# Side-chain replacements in a minibinder for a UspA-like protein

The target is the universal stress protein UspA-like protein from Nitrososphaera.

Target sequence: MYRKILVPYEGSQFSERAAEHAAYLAKLSGAKVTFLTVTALPSLIYTYNEAVNAAISEAAELLIMSSESPVVRSLKSRVEKCKKRGIDAKLVHTVGDPAMLVLETARKEGTDLIVLGSKGLKGVSKLKVFGSVARKVTELLVCPVLLVH

Starting binder sequence: GLVERLVKKERVTFIIEYEGKEHRVPADIDRYLRRYEEDEDPGSGVILAEASFTVNGKPYEEDFIMPRDYPSARLLEYVRLVILQKFAQ

Backbone model:
């Protein structure tokens, strides 16, 4: 029995298709769905003081999280639509490296399937990112990633 | 360099029940090992799995990226759900 599906969503047409696909799978299987949107942190100026660097990163995250982006608004609407269809769904918005946070969230939540658009913003291939054989990716990948085209 | 090598090829017929009807859906499931040739770790890499099937006359190809040790039976359960989703759309 599949219990948890993770859907990374950045607002492209590919992530929209992935979200619709995952909703159908969840309806058919009774799985819970987490929609994850990750805002990348901007490049930061590093200092030699780690406390200052951490404070700068925390302030940047707070500014990003203080306003509701169009992507977050769209996902809130999608979560409500899922709930009306009897699907247990939630939204998580985080700040950081998108690929690593997807993999880390899947591990932490015990995700059984990641449903992912095959391309992201500007058409960047998700196979290149999640099909990477870099040790960081292979060590964190705990479940299948279904690519939606 | 990065290579993809076919490591398993199988044909599975799924029994799909939809709207009171039983459908027999043959699917070809191919698994490729994706790794760097020069990596000396025998456990390196990921599996790319492709499931190909036809529903209502339309061909589909579904792609998965998986850990090397992911159980085949669990993958087939996902393929069954994806096939069922094609009937429901």
């Amino acid at each position: 029995m599949y219990r948890k599906i993770l859907v990374p969503y950045e607002g492209s047409q590919f992530s929209e298709r992935a979200a619709e696909h995952a909703a159908y799978l969840a309806k058919l299987s009774g799985a819970k769905v987490t929609f994850l949107t990750v805002t990348a942190l901007p490049s930061l100026i590093y200092t030699y003081n780690e406390a200052v660097n951490a404070a700068i990163s925390e302030a940047a995250e707070l500014l990003i999280m203080s306003s509701e982006s169009p992507v977050v608004r769209s996902l809130k609407s999608r979560v409500e639509k899922c709930k009306k269809r009897g699907i247990d769904a939630k939204l998580v918005h985080t700040v950081g490296d998108p690929a690593m946070l997807v993999l880390e969230t899947a591990r932490k939540e015990g995700t059984d399937l990641i449903v992912l658009g095959s391309k992201g913003l500007k058409g960047v291939s998700k196979l290149k990112v999640f099909g990477s054989v870099a040790r960081k990716v292979t060590e964190l990948l705990v479940c299948p990633v279904l690519l939606v085209h | 360099g990065l290579v993809e090598r076919l490591v398993k090829k199988e044909r599975v017929t799924f029994i799909i029940e939809y709207e009171g009807k039983e459908h027999r859906v043959p699917a070809d499931i191919d698994r490729y090992l994706r790794r760097y040739e020069e990596d000396e770790d025998p456990g390196s890499g990921v599996i790319l799995a492709e499931a190909s099937f036809t529903v209502n006359g339309k061909p589909y190809e579904e792609d998965f990226i998986m850990p090397r040790d992911y159980p085949s039976a669990r993958l087939l359960e996902y393929v069954r759900l994806v096939i069922l989703q094609k009937f429901a759309q």

Every structure and outcome here is a computed prediction, untested by experiment.

## Q85S

Does the binder replacement Q85S weaken or strengthen binding?

Prediction: It strengthens it. In the binder's helix, Q85 rests against target Y24 and L25, whereas serine only grazes target H21, L25 and L28. Lighter contact does not obviously explain a gain, though a long polar side chain may suit this largely hydrophobic patch poorly. This mutant becomes the parent, the design that is edited next.

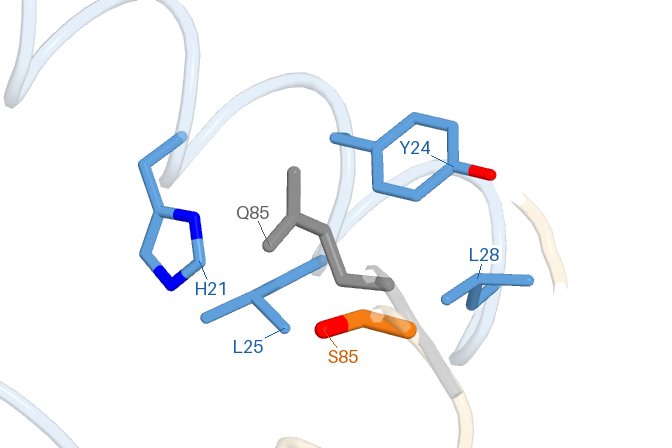
Q85S, with the old side chain in gray, the new one in orange, and target H21, Y24, L25 and L28 in blue. In every panel, a dashed line is a polar contact in that particular model; the text follows the consensus of the predictions, so the two can differ.

## I65A

Is I65A a downgrade from the parent?

Prediction: Yes, a large one. On the binder's fourth strand, I65 nestles against target L127, F130, G131 and L147. Alanine keeps the backbone hydrogen bond to target V145 but loses that packing, suggesting that strand pairing needs hydrophobic bulk beside it. I65 stays.

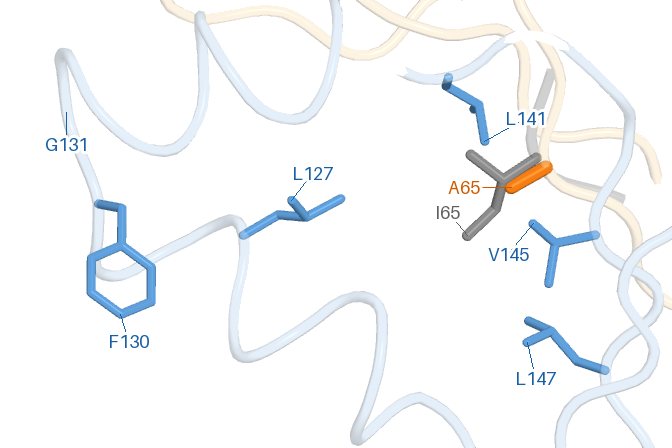
I65A beside target L127, F130, G131, V145 and L147.

## V46T/V82F

Does V46T/V82F leave binding intact?

Prediction: No, it severely impairs binding. V46, on the binder's third strand, brushes target residues including V133, T138 and L141; threonine brushes only T138. In the binder's helix, F82 presses against target H21 and L146, where valine just reaches L146. Added polarity or crowding could be responsible, but the effects cannot be separated. Neither replacement is kept.

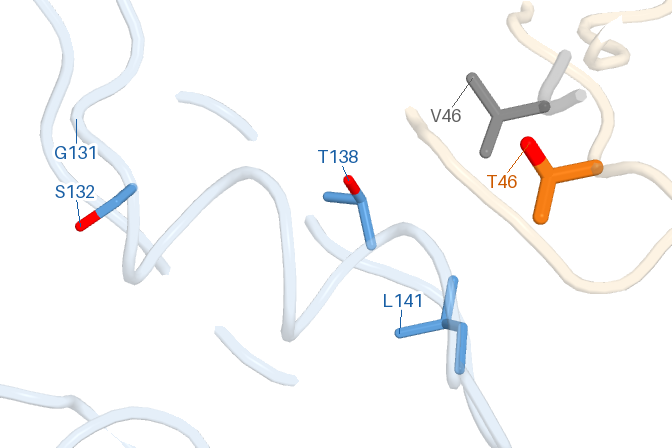
V46T beside target G131, S132, T138 and L141.

## I65T/A88Y

Is I65T/A88Y better than the parent, worse, or the same?

Prediction: Far worse. In the parent, I65 sits among hydrophobic target side chains, and helix residue A88 skims target Y24 and L28. The mutant cannot be placed reliably on the target, so its contacts are unknown. Given I65A, the smaller, polar threonine is a plausible cause, but tyrosine may contribute. Both are dropped.

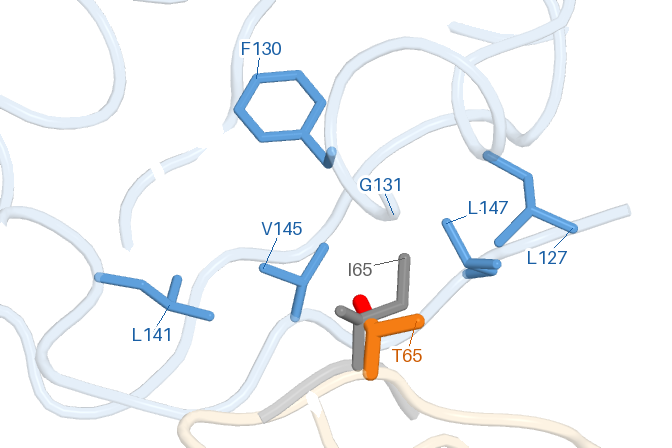
I65T, laid onto the parent's pose, beside target L127, F130, G131 and L147.

## P67V

Does P67V strengthen binding or weaken it?

Prediction: It weakens it greatly. P67, in the loop after the binder's fourth strand, fits against target L141, V142 and C143. Valine retains only L141. Proline's ring probably supplies both a close fit and a restrained backbone, and the parent keeps it.

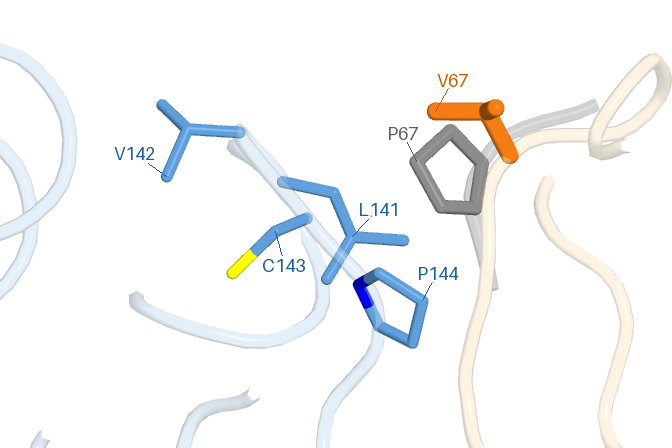
P67V beside target L141, V142, C143 and P144.

## L81V

Should L81V count as a downgrade?

Prediction: Yes, a downgrade. From the binder's helix, L81 reaches target Y2, L25 and S29, while valine meets only Y2. Valine is also hydrophobic, but it seems too short here and is generally less comfortable in helices. L81 stays.

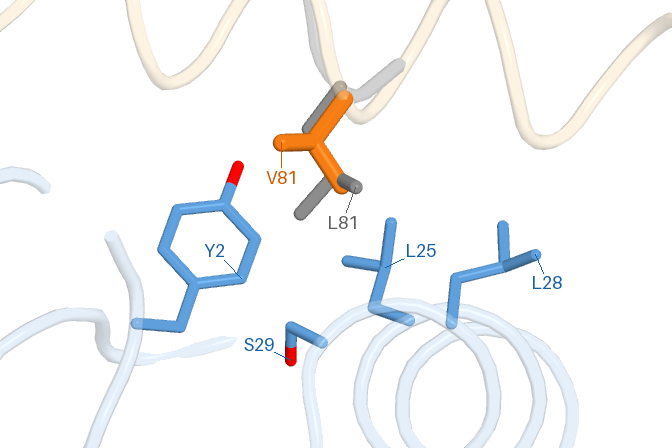
L81V beside target Y2, L25, L28 and S29.

## Y78L

Does Y78L preserve binding?

Prediction: Yes, and it improves it. At this helix position, leucine keeps tyrosine's packing against target Y2, L113 and P144, while hydrogen bonds to target Y2 and the D112 backbone disappear. Hydrophobic fit may matter more than those bonds. Elsewhere, binder E4 and R34 gain contact with target L127, and R34 hydrogen-bonds to the target's V129 backbone. This mutant becomes the parent.

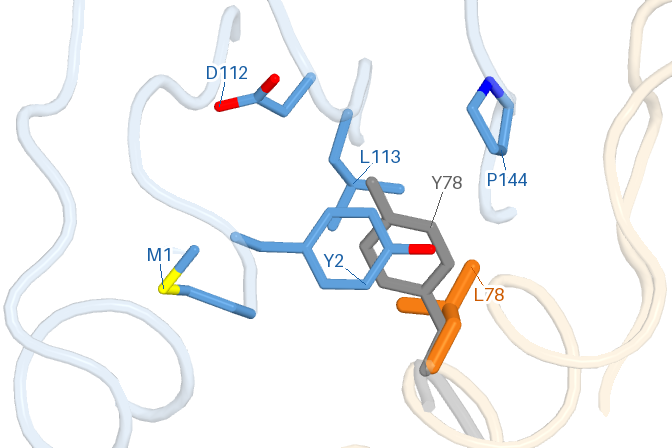
Y78L beside target Y2, D112, L113 and P144.

## A88I

Does the A88I mutant bind better, worse, or the same?

Prediction: About the same. Near the end of the binder's helix, isoleucine adds target Y24 to alanine's contact with target L28. The extra hydrophobic surface brings no clear benefit, so A88 stays.

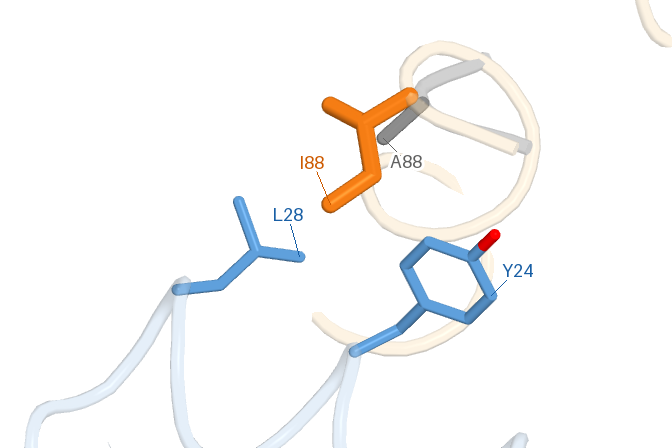
A88I beside target Y24 and L28.

## E50Q

Does E50Q weaken or strengthen binding?

Prediction: Neither; it holds steady. E50, on the binder's third strand, forms a salt bridge with target K126, which neutral glutamine scarcely reaches. Water competes for charged groups, which may explain why the bridge seems dispensable. The parent is unchanged.

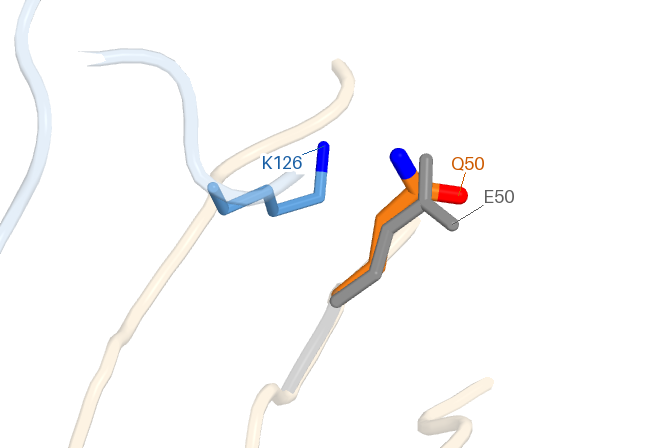
E50Q beside target K126.

## D63T

Is D63T a step down from the parent?

Prediction: No, essentially a lateral move. On the binder's fourth strand, threonine loses aspartate's hydrogen bond to target H149 and its contact with target L121. It retains the packing and backbone hydrogen bond with target L147, perhaps the more important interactions. D63 stays.

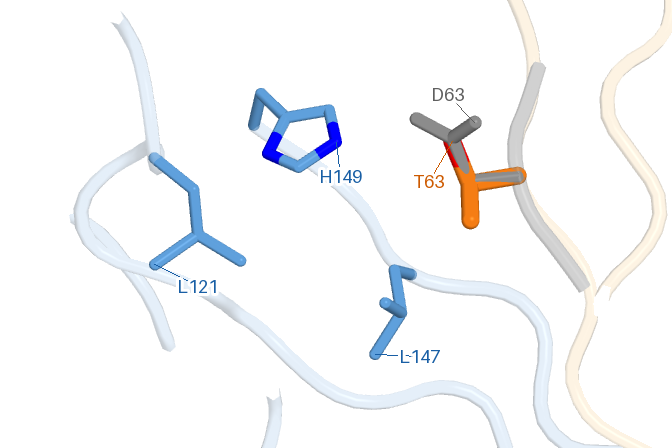
D63T beside target L121, L147 and H149.

## V3L

Does V3L leave binding intact?

Prediction: Yes, essentially untouched. V3, on the binder's first strand, only grazes target L127, and leucine finds no lasting partner. The position appears peripheral, and the parent keeps valine.

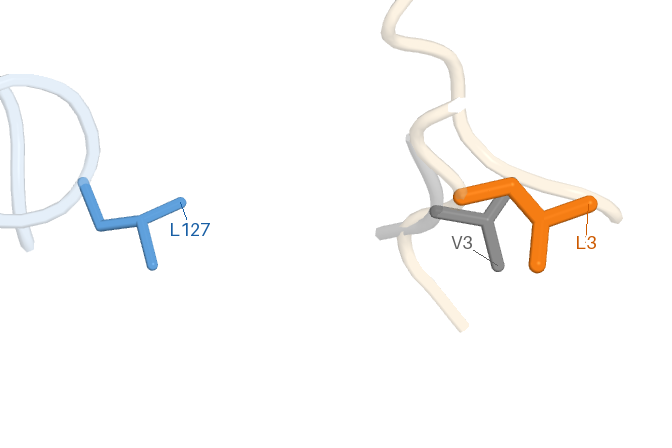
V3L beside target L127.

## L84T

Is L84T better, worse, or the same for binding?

Prediction: Much the same. Leucine and threonine both lean on target L28 from the binder's helix, although binder A88 loses its own L28 contact. A smaller, more polar residue seems tolerated, but it is not carried forward.

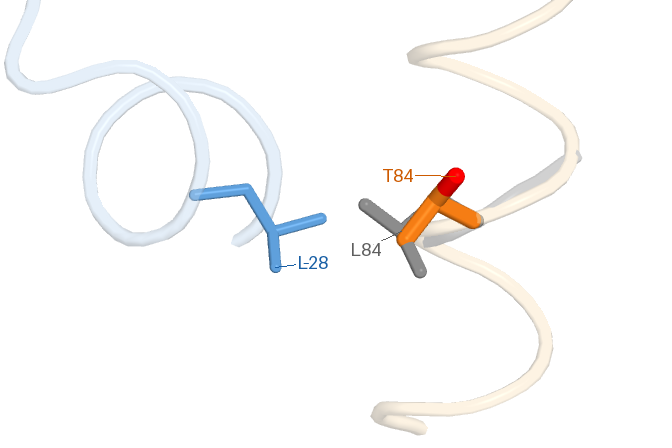
L84T beside target L28.

## R74E

Does R74E strengthen or weaken binding?

Prediction: Neither, despite the reversed charge. In the parent's helix, the R74 backbone hydrogen-bonds to target Y2, while glutamate makes no persistent target contact. Positive charge appears unnecessary here. The parent stays as it is.

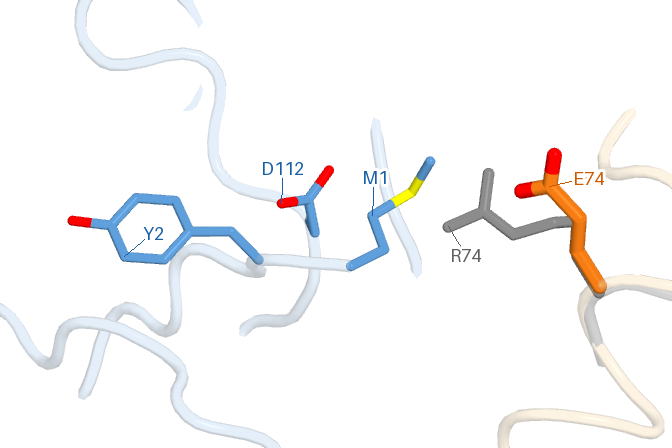
R74E beside target M1, Y2 and D112.

## L2V/V3M

Should L2V/V3M be considered a downgrade?

Prediction: No, a sideways move. Both first-strand positions lose touch with target L127, which L2 contacts firmly and V3 faintly. Binder D63 gains a salt bridge to target K126, so the losses may be either minor or offset. Neither replacement is kept.

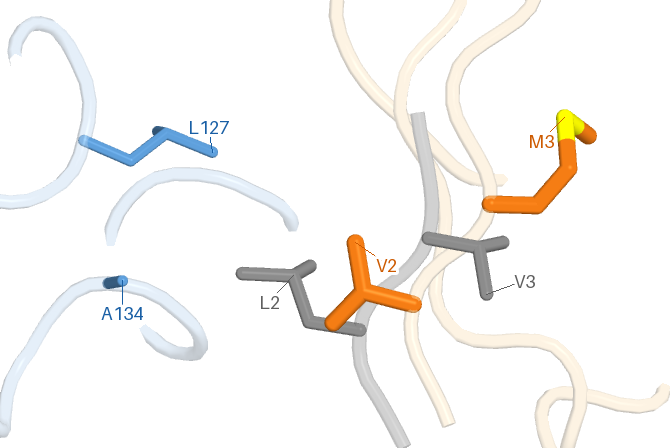
L2V/V3M beside target L127 and A134.

## E61K

Does E61K preserve binding?

Prediction: Yes, with little change. E61, on the binder's fourth strand, lightly touches target K122 and H149, and lysine brushes only H149. Such marginal contact probably leaves little preference for either charge. E61 stays.

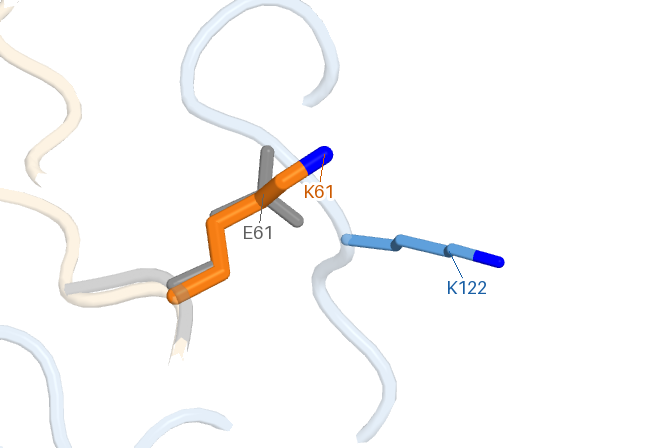
E61K beside target K122.

## R34V/L75F

Is R34V/L75F better than the parent, worse, or the same?

Prediction: Better. On the binder's second strand, valine gives up arginine's hydrogen bond to the target's V129 backbone, keeps target L127 and adds V124. Binder L2 and E4 also gain V124, and binder V46 gains L127, while binder E4 and I65 lose target L127 and F130, respectively.

In the helix, position 75 only skims target Y2 with either side chain. The contacts point toward hydrophobic packing around V34, but neither replacement is tested alone. Both are carried forward.

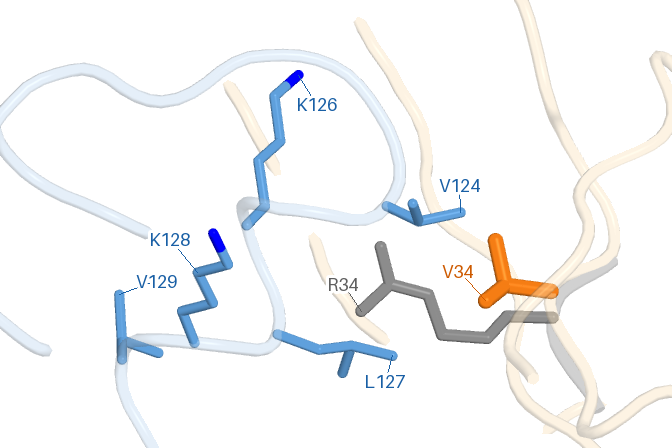
R34V beside target V124, K126, L127, K128 and V129.

## R34V/L75F/Y78L/Q85S together

This last mutant is the best design overall. It is predicted to bind far better than the starting design, and its interface is modelled with confidence.

Final binder sequence: GLVERLVKKERVTFIIEYEGKEHRVPADIDRYLVRYEEDEDPGSGVILAEASFTVNGKPYEEDFIMPRDYPSARFLELVRLVILSKFAQ

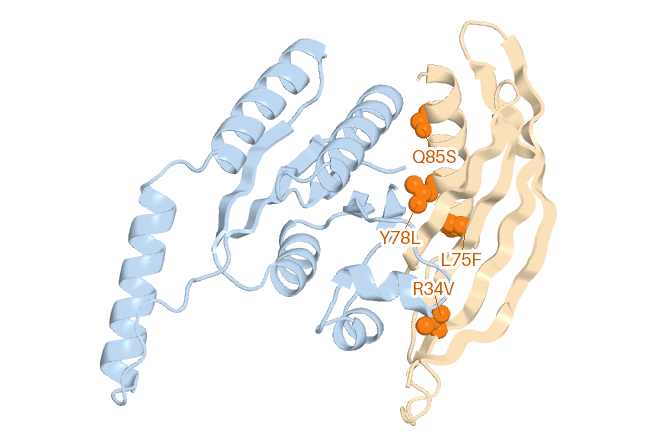
The final complex, with the target in pale blue, the binder in pale orange, and the R34V/L75F/Y78L/Q85S side chains as orange spheres.

## What this target wants from a binder

The predictions favor a binder strand whose backbone pairs with target V145 and L147, supported by well-fitted hydrophobic side chains. On the binder, that means isoleucine's bulk at 65, proline at 67 against target L141 to C143, and leucine's reach at 81. They also favor leucine over tyrosine at 78, a small serine over glutamine at 85, and valine at 34, facing target V124 and L127, in combination with phenylalanine at 75.

Charge at binder positions 50, 61, 63 and 74 matters little to predicted binding when changed singly. The changes to avoid are shrinking I65, shortening L81, trading P67 for valine, and the pairs V46T/V82F and I65T/A88Y.